# A nanobody against an archaeal L-2-amino-thiazoline-4-carboxylic acid hydrolase

A phenylalanine in a glutamate-rich loop is the landmark of this site on the target, an archaeal L-2-amino-thiazoline-4-carboxylic acid hydrolase. Beside it run strands that mix charged and hydrophobic side chains. All structures and binding effects here are computed, and nothing has been measured.

Target sequence: MVESMFDGVRRSYDLLILYVMKVIEQLGTDKALELLEDASKRQGVITAREMKRKLPDGLSTLDTGAEVYRRFMMDAGAEIKIHKRDETSVTFIIERCPFFESFLDVGVDCGMFLNGLCSNLTLPSIQATLNEFDSDLRVETVLTRESAEEFCLERVYMDI

Starting nanobody: QVQLVESGGGLVRPGGSLRLSCAASGSLTDNIVMGWYRQAPGKQRELVARILEDGIIAYADSVKGRFTISRDNAKNAVYLQMNSLKPEDTAVYYCNALDTSMPPKDYWGQGTQVTVSS

Numbering runs sequentially along each chain rather than following an antibody scheme. Each step makes one or more swaps in the template, the best nanobody so far.

## CDR2 and neighbouring CDR1

The first step is R50N, in CDR2. The starting nanobody cannot be placed reliably on the target, so its Arg50 has no known partners. Predicted binding is reduced. The variant's placement is also uncertain, leaving no structural explanation.

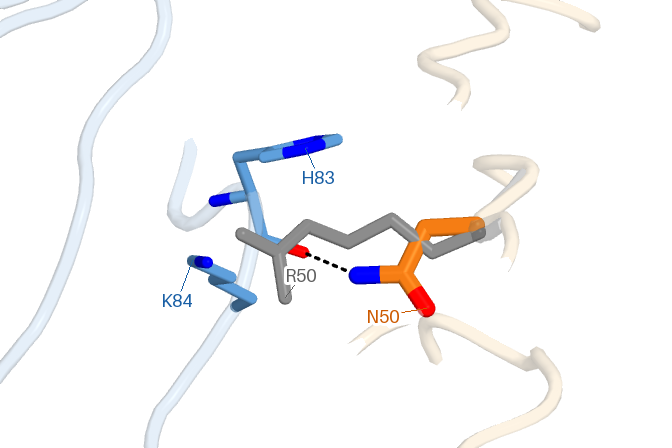
R50N near target His83 and Lys84, with the old binder overlaid on the new pose; the old side chain is gray, the new one orange and target residues blue. Throughout, dashed lines are the polar contacts of just the one model drawn; only those that persist from model to model count as bonds in the text.

L52T replaces another CDR2 residue whose contacts are unknown. This too reduces predicted binding, with no dependable pose to interpret, and the starting sequence remains the template.

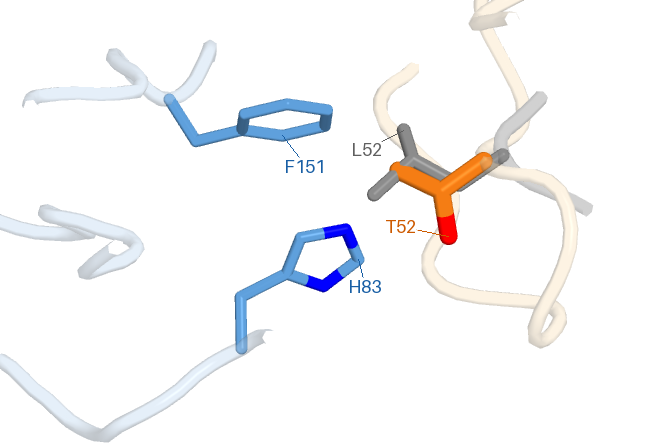
L52T beside target His83 and Phe151.

In CDR1, M34W enlarges a methionine that likewise has no assignable partners. Predicted binding improves, and the variant becomes the template. The nanobody now has a defined pose, yet its Trp34 makes no lasting contact with the target. The effect may be indirect, with the bulky ring supporting the binding loops.

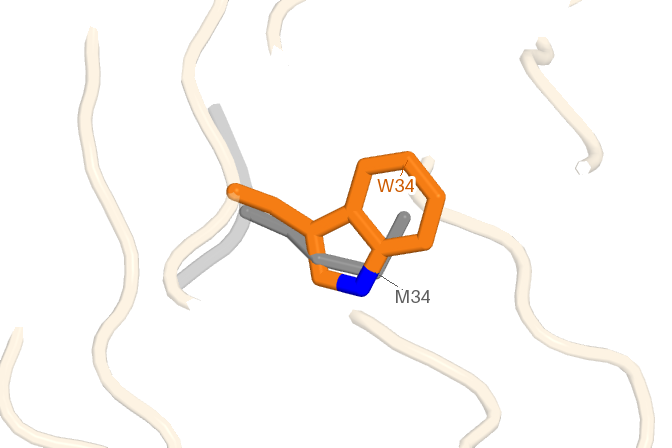
M34W, with no target residue near enough to draw.

D54N+I56R changes an aspartate that hydrogen-bonds to target His83 and an isoleucine resting on target Ile93 and Phe151. The pair improves predicted binding and is carried forward. Binder Asn54 only grazes His83, while binder Arg56 forms a salt bridge with target Glu95. That charge pairing plausibly helps, although neither swap is tested alone.

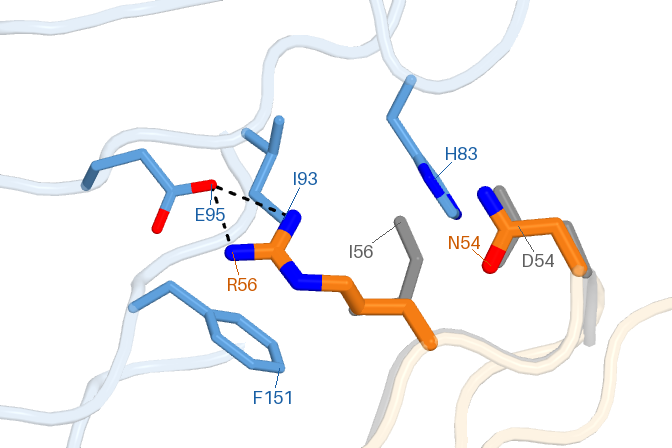
D54N+I56R with target His83, Ile93, Glu95 and Phe151.

R50Y replaces an arginine that now lies against target Leu143, Glu150 and Phe151 and forms a salt bridge with Glu150. Predicted binding is sharply reduced, and no reliable pose remains. Tyrosine offers packing surface, but probably cannot substitute for a flexible, positive side chain beside this acidic loop.

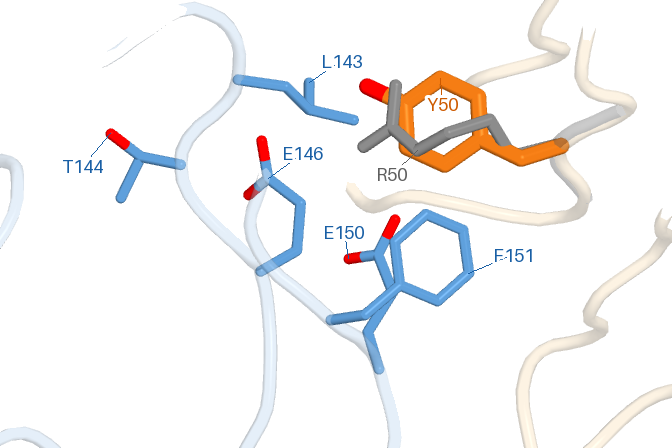
R50Y overlaid on the earlier pose, with target Leu143, Glu150 and Phe151.

N54Y+R56L alters the asparagine grazing target His83 and the arginine paired with target Glu95. The result is a large reduction in predicted binding, and the placement becomes uncertain. Leucine cannot keep the salt bridge, though the tyrosine's bulk could also be responsible.

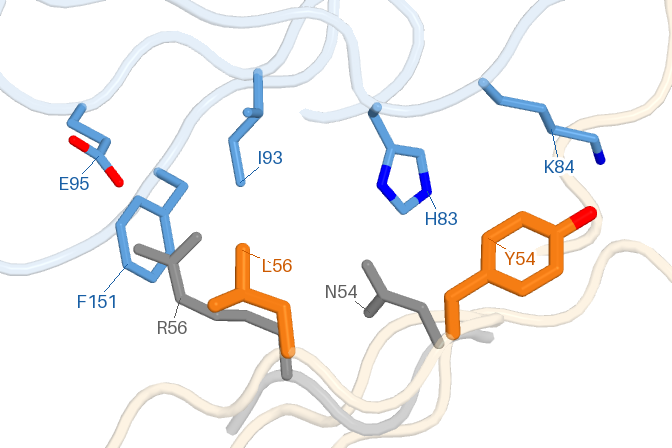
N54Y+R56L with target His83, Ile93, Glu95 and Phe151.

## CDR3 and CDR2 across the strands and loop

T100P changes a CDR3 threonine that sits against target Val142 and makes a backbone hydrogen bond to target Arg155. Predicted binding is reduced. Proline keeps that bond but loses Val142, and binder Tyr37 loses its hydrogen bond to target Glu146. The rigid ring may shift how the nanobody sits.

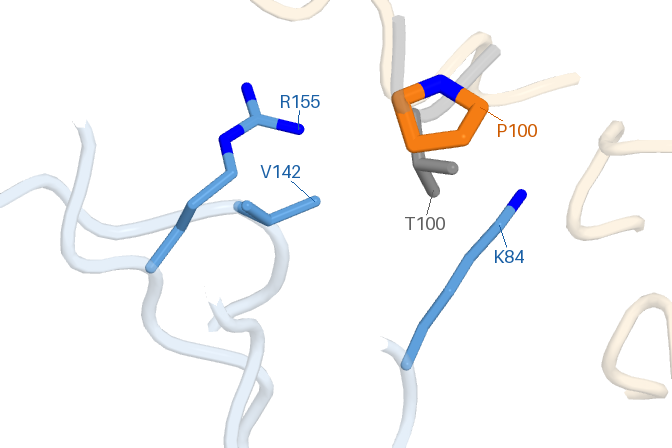
T100P with target Lys84, Val142 and Arg155.

R56H+T100Q replaces the partner of target Glu95 and the threonine touching target Val142 and Arg155. Together they greatly reduce predicted binding and leave no trustworthy pose. Histidine, shorter and mostly neutral, is probably a poor substitute in the salt bridge, but the two effects cannot be separated.

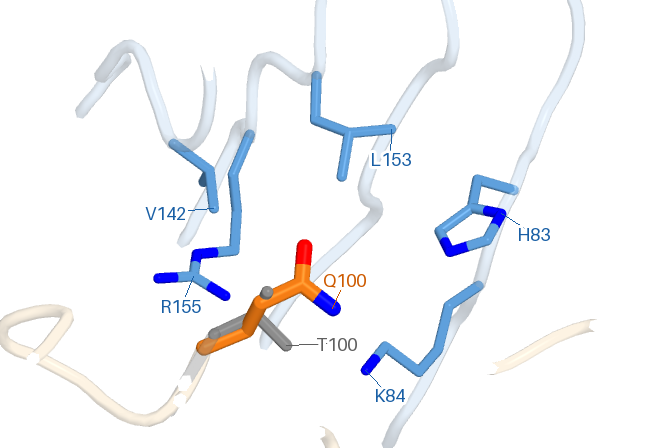
T100Q overlaid on the earlier pose, with target Lys84, Val142 and Arg155.

R50L puts a hydrophobic side chain where arginine meets target Leu143, Glu150 and Phe151. Predicted binding is reduced. The nanobody adopts a different pose, with its Leu50 against target His83, Leu143 and Phe151. Asparagine, tyrosine and leucine all fall short here, suggesting that arginine's charge matters.

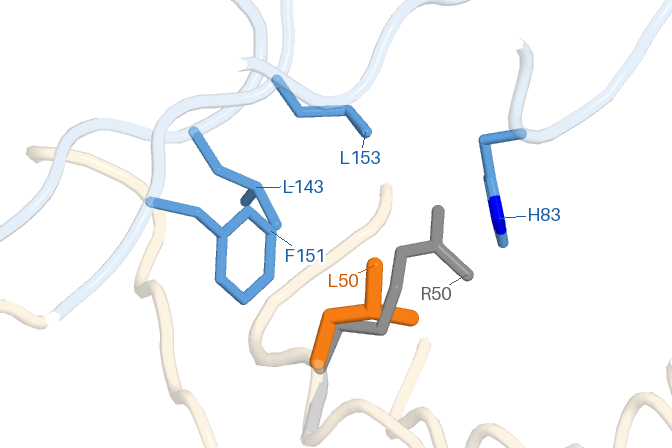
R50L with target His83, Leu143 and Phe151, the old binder overlaid on the new pose.

L98M exchanges a CDR3 leucine nestled against target Val142 and Leu143. Conservative as the swap is, predicted binding is strongly reduced. Methionine merely brushes Val142, and the bond from binder Tyr37 to target Glu146 disappears. This patch seems to need leucine's shape as well as its hydrophobicity.

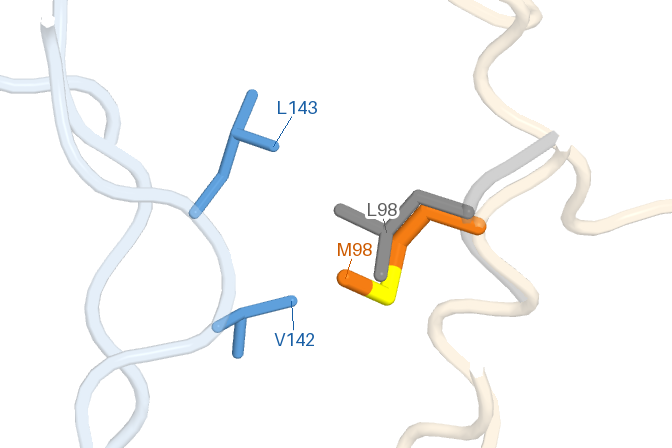
L98M beside target Val142 and Leu143.

N31Y+L52I+M102Q spans all three CDRs. The asparagine hydrogen-bonds to target Lys84, the leucine touches target His83 and Phe151, and the methionine lies on target Arg155 and Tyr157. Predicted binding is much reduced. In the binder, Tyr31 leans on Lys84, Ile52 keeps both partners, and Gln102 trades its packing for a hydrogen bond to Arg155.

Binder Glu53 and Ala58 gain packing on target His83 and Glu150, respectively. However, binder Tyr37 and Leu47 stop packing against target Glu146, and binder Ser101 loses its backbone bond to Arg155. No single swap can be blamed for this rearrangement.

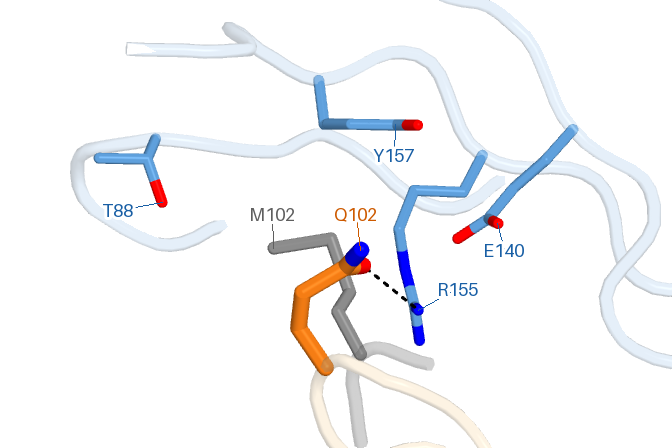
M102Q with target Glu140, Arg155 and Tyr157.

E53Q+N54D+L98I changes a glutamate hydrogen-bonded to target His83, the asparagine grazing that histidine, and the leucine on target Val142 and Leu143. Again predicted binding is greatly reduced. Isoleucine's different branching may fit poorly, but without a credible pose the cause stays open.

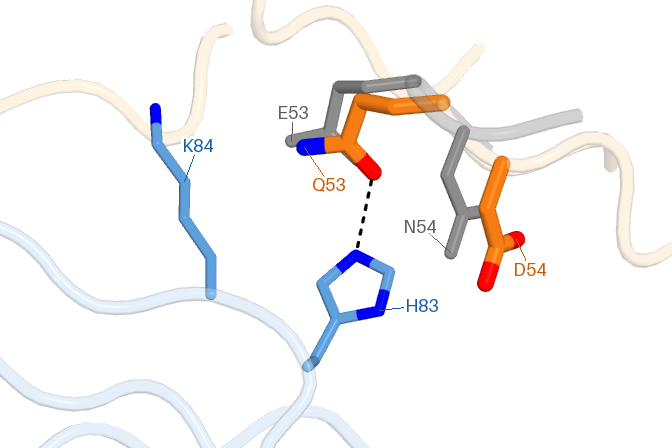
E53Q+N54D near target His83 and Lys84.

## CDR3 along the strands

S101N replaces the serine that makes a backbone hydrogen bond to target Arg155. The swap reduces predicted binding. Asparagine hardly reaches Arg155, and binder Tyr37 loses both its bond and its packing with target Glu146. The new side chain may favor a different loop conformation.

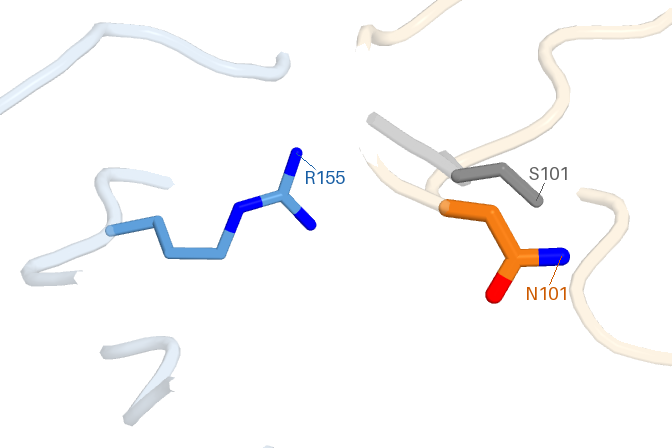
S101N beside target Arg155.

L98K introduces a charge where leucine covers target Val142 and Leu143. Predicted binding is reduced. Lysine retains only Leu143, and binder Pro104 also leaves Val142, although binder Glu53 gains packing on target His83. As with methionine, an unbranched chain seems unable to cover both residues.

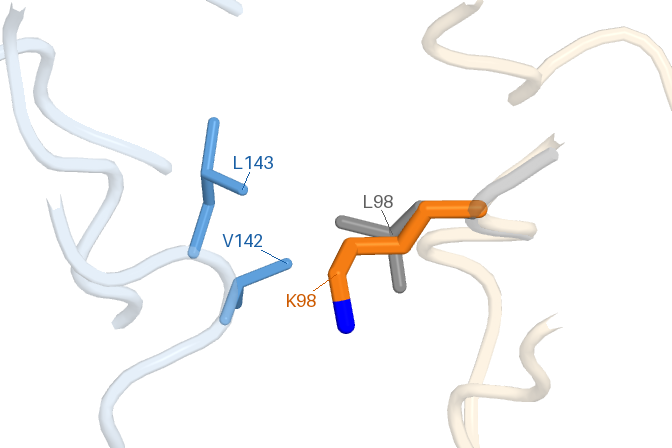
L98K beside target Val142 and Leu143.

L98D+S101P+P104L changes that same leucine, the serine bonded to target Arg155 and the proline on target Val142. A steep reduction in predicted binding follows, with no settled pose. A carboxylate facing the hydrophobic patch and a relocated proline could each disturb CDR3.

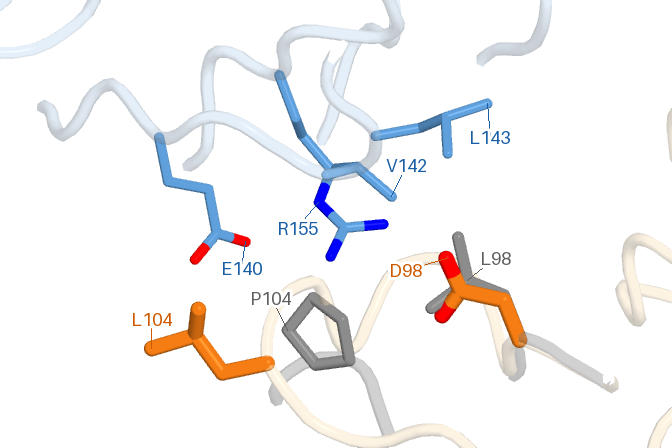
L98D+P104L overlaid on the earlier pose, with target Val142, Leu143 and Arg155.

S101E+M102I+D106Q replaces the serine bonded to target Arg155, the methionine on target Arg155 and Tyr157, and an aspartate with no persistent target contact. Predicted binding is improved, and all three swaps enter the template. In the binder, Glu101 keeps the backbone bond, Ile102 keeps both partners, and Gln106 remains unengaged. These contacts do not explain the gain. Glutamate may suit the nearby positive charge, but no salt bridge to Arg155 appears.

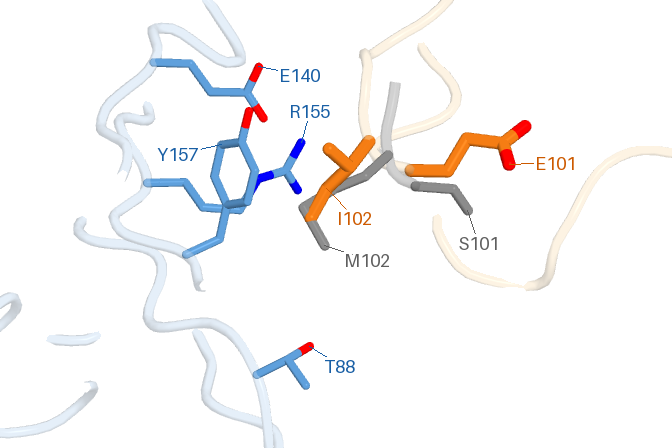
S101E+M102I with target Glu140, Arg155 and Tyr157.

T100Y enlarges a threonine that now hydrogen-bonds to target Lys84 besides contacting target Val142 and Arg155. Predicted binding is essentially unchanged, so the template keeps threonine. Tyrosine preserves the backbone bond, hydrogen-bonds to target His83 and lies against target Lys84, Val142 and Leu153. Losing the Lys84 hydrogen bond, along with the contact between binder Ala58 and target Phe151, may offset those additions.

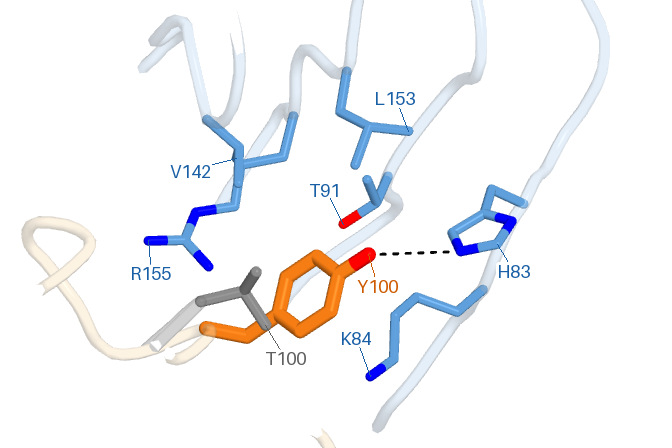
T100Y with target His83, Lys84, Val142, Leu153 and Arg155.

E101N+I102R+K105E changes the glutamate bonded to target Arg155, the isoleucine on target Arg155 and Tyr157, and a lysine without a stable target partner. Predicted binding is reduced. Binder Asn101 again only skims Arg155, binder Arg102 retains just Tyr157, and binder Glu105 stays unengaged. The lost backbone bond and repulsion between the arginines are both plausible causes.

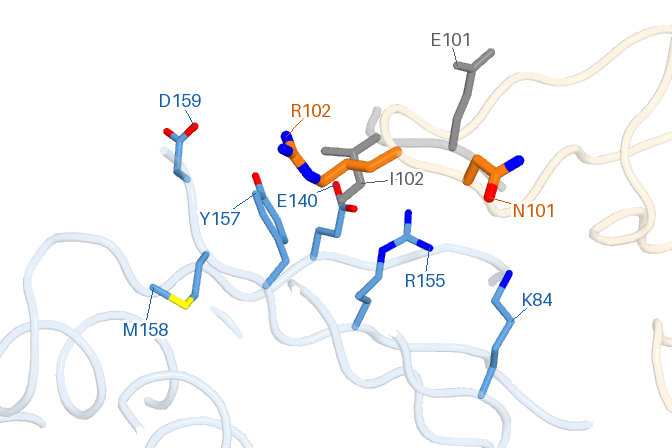
E101N+I102R with target Glu140, Arg155 and Tyr157.

## The whole interface

The best design carries M34W+D54N+I56R+S101E+M102I+D106Q. Its predicted binding is greatly improved over the start, and its interface is modelled with moderate confidence.

Best nanobody: QVQLVESGGGLVRPGGSLRLSCAASGSLTDNIVWGWYRQAPGKQRELVARILENGRIAYADSVKGRFTISRDNAKNAVYLQMNSLKPEDTAVYYCNALDTEIPPKQYWGQGTQVTVSS

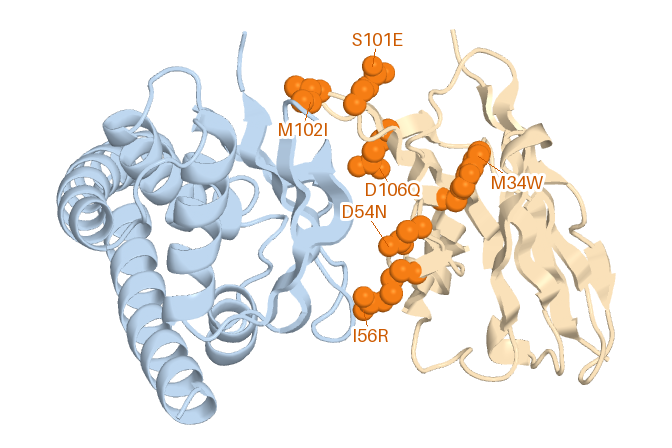
The final complex, with the target pale blue, the binder pale orange and side chains that differ from the start as orange spheres.

On the acidic side of the site, the predictions favor arginines at binder positions 50 and 56, paired with target Glu150 and Glu95. Binder Leu52, Arg56 and Ala58 gather around target Phe151, while framework Tyr37 and Leu47 meet target Glu146. Binder Asn31 and Glu53 supply polar partners for target Lys84, with Glu53 also engaging target His83. Binder Trp34 is favored despite lacking a steady contact. Binder Asp61 sits near the like-charged target Glu149, a possible liability that remains untested.

Along the strands, the predictions favor binder Leu98 over target Val142 and Leu143, with Pro104 alongside. Binder position 100 accepts threonine or tyrosine and position 101 serine or glutamate, all of which preserve backbone bonds to target Arg155. Binder position 102 appears to suit a hydrophobic side chain against target Arg155 and Tyr157.

In the binder, the predictions argue against neutral replacements for either arginine, unbranched or charged residues at 98, proline at 100 and asparagine at 101. Evidence at 56 and 102 comes only from combined swaps, so those preferences are less certain.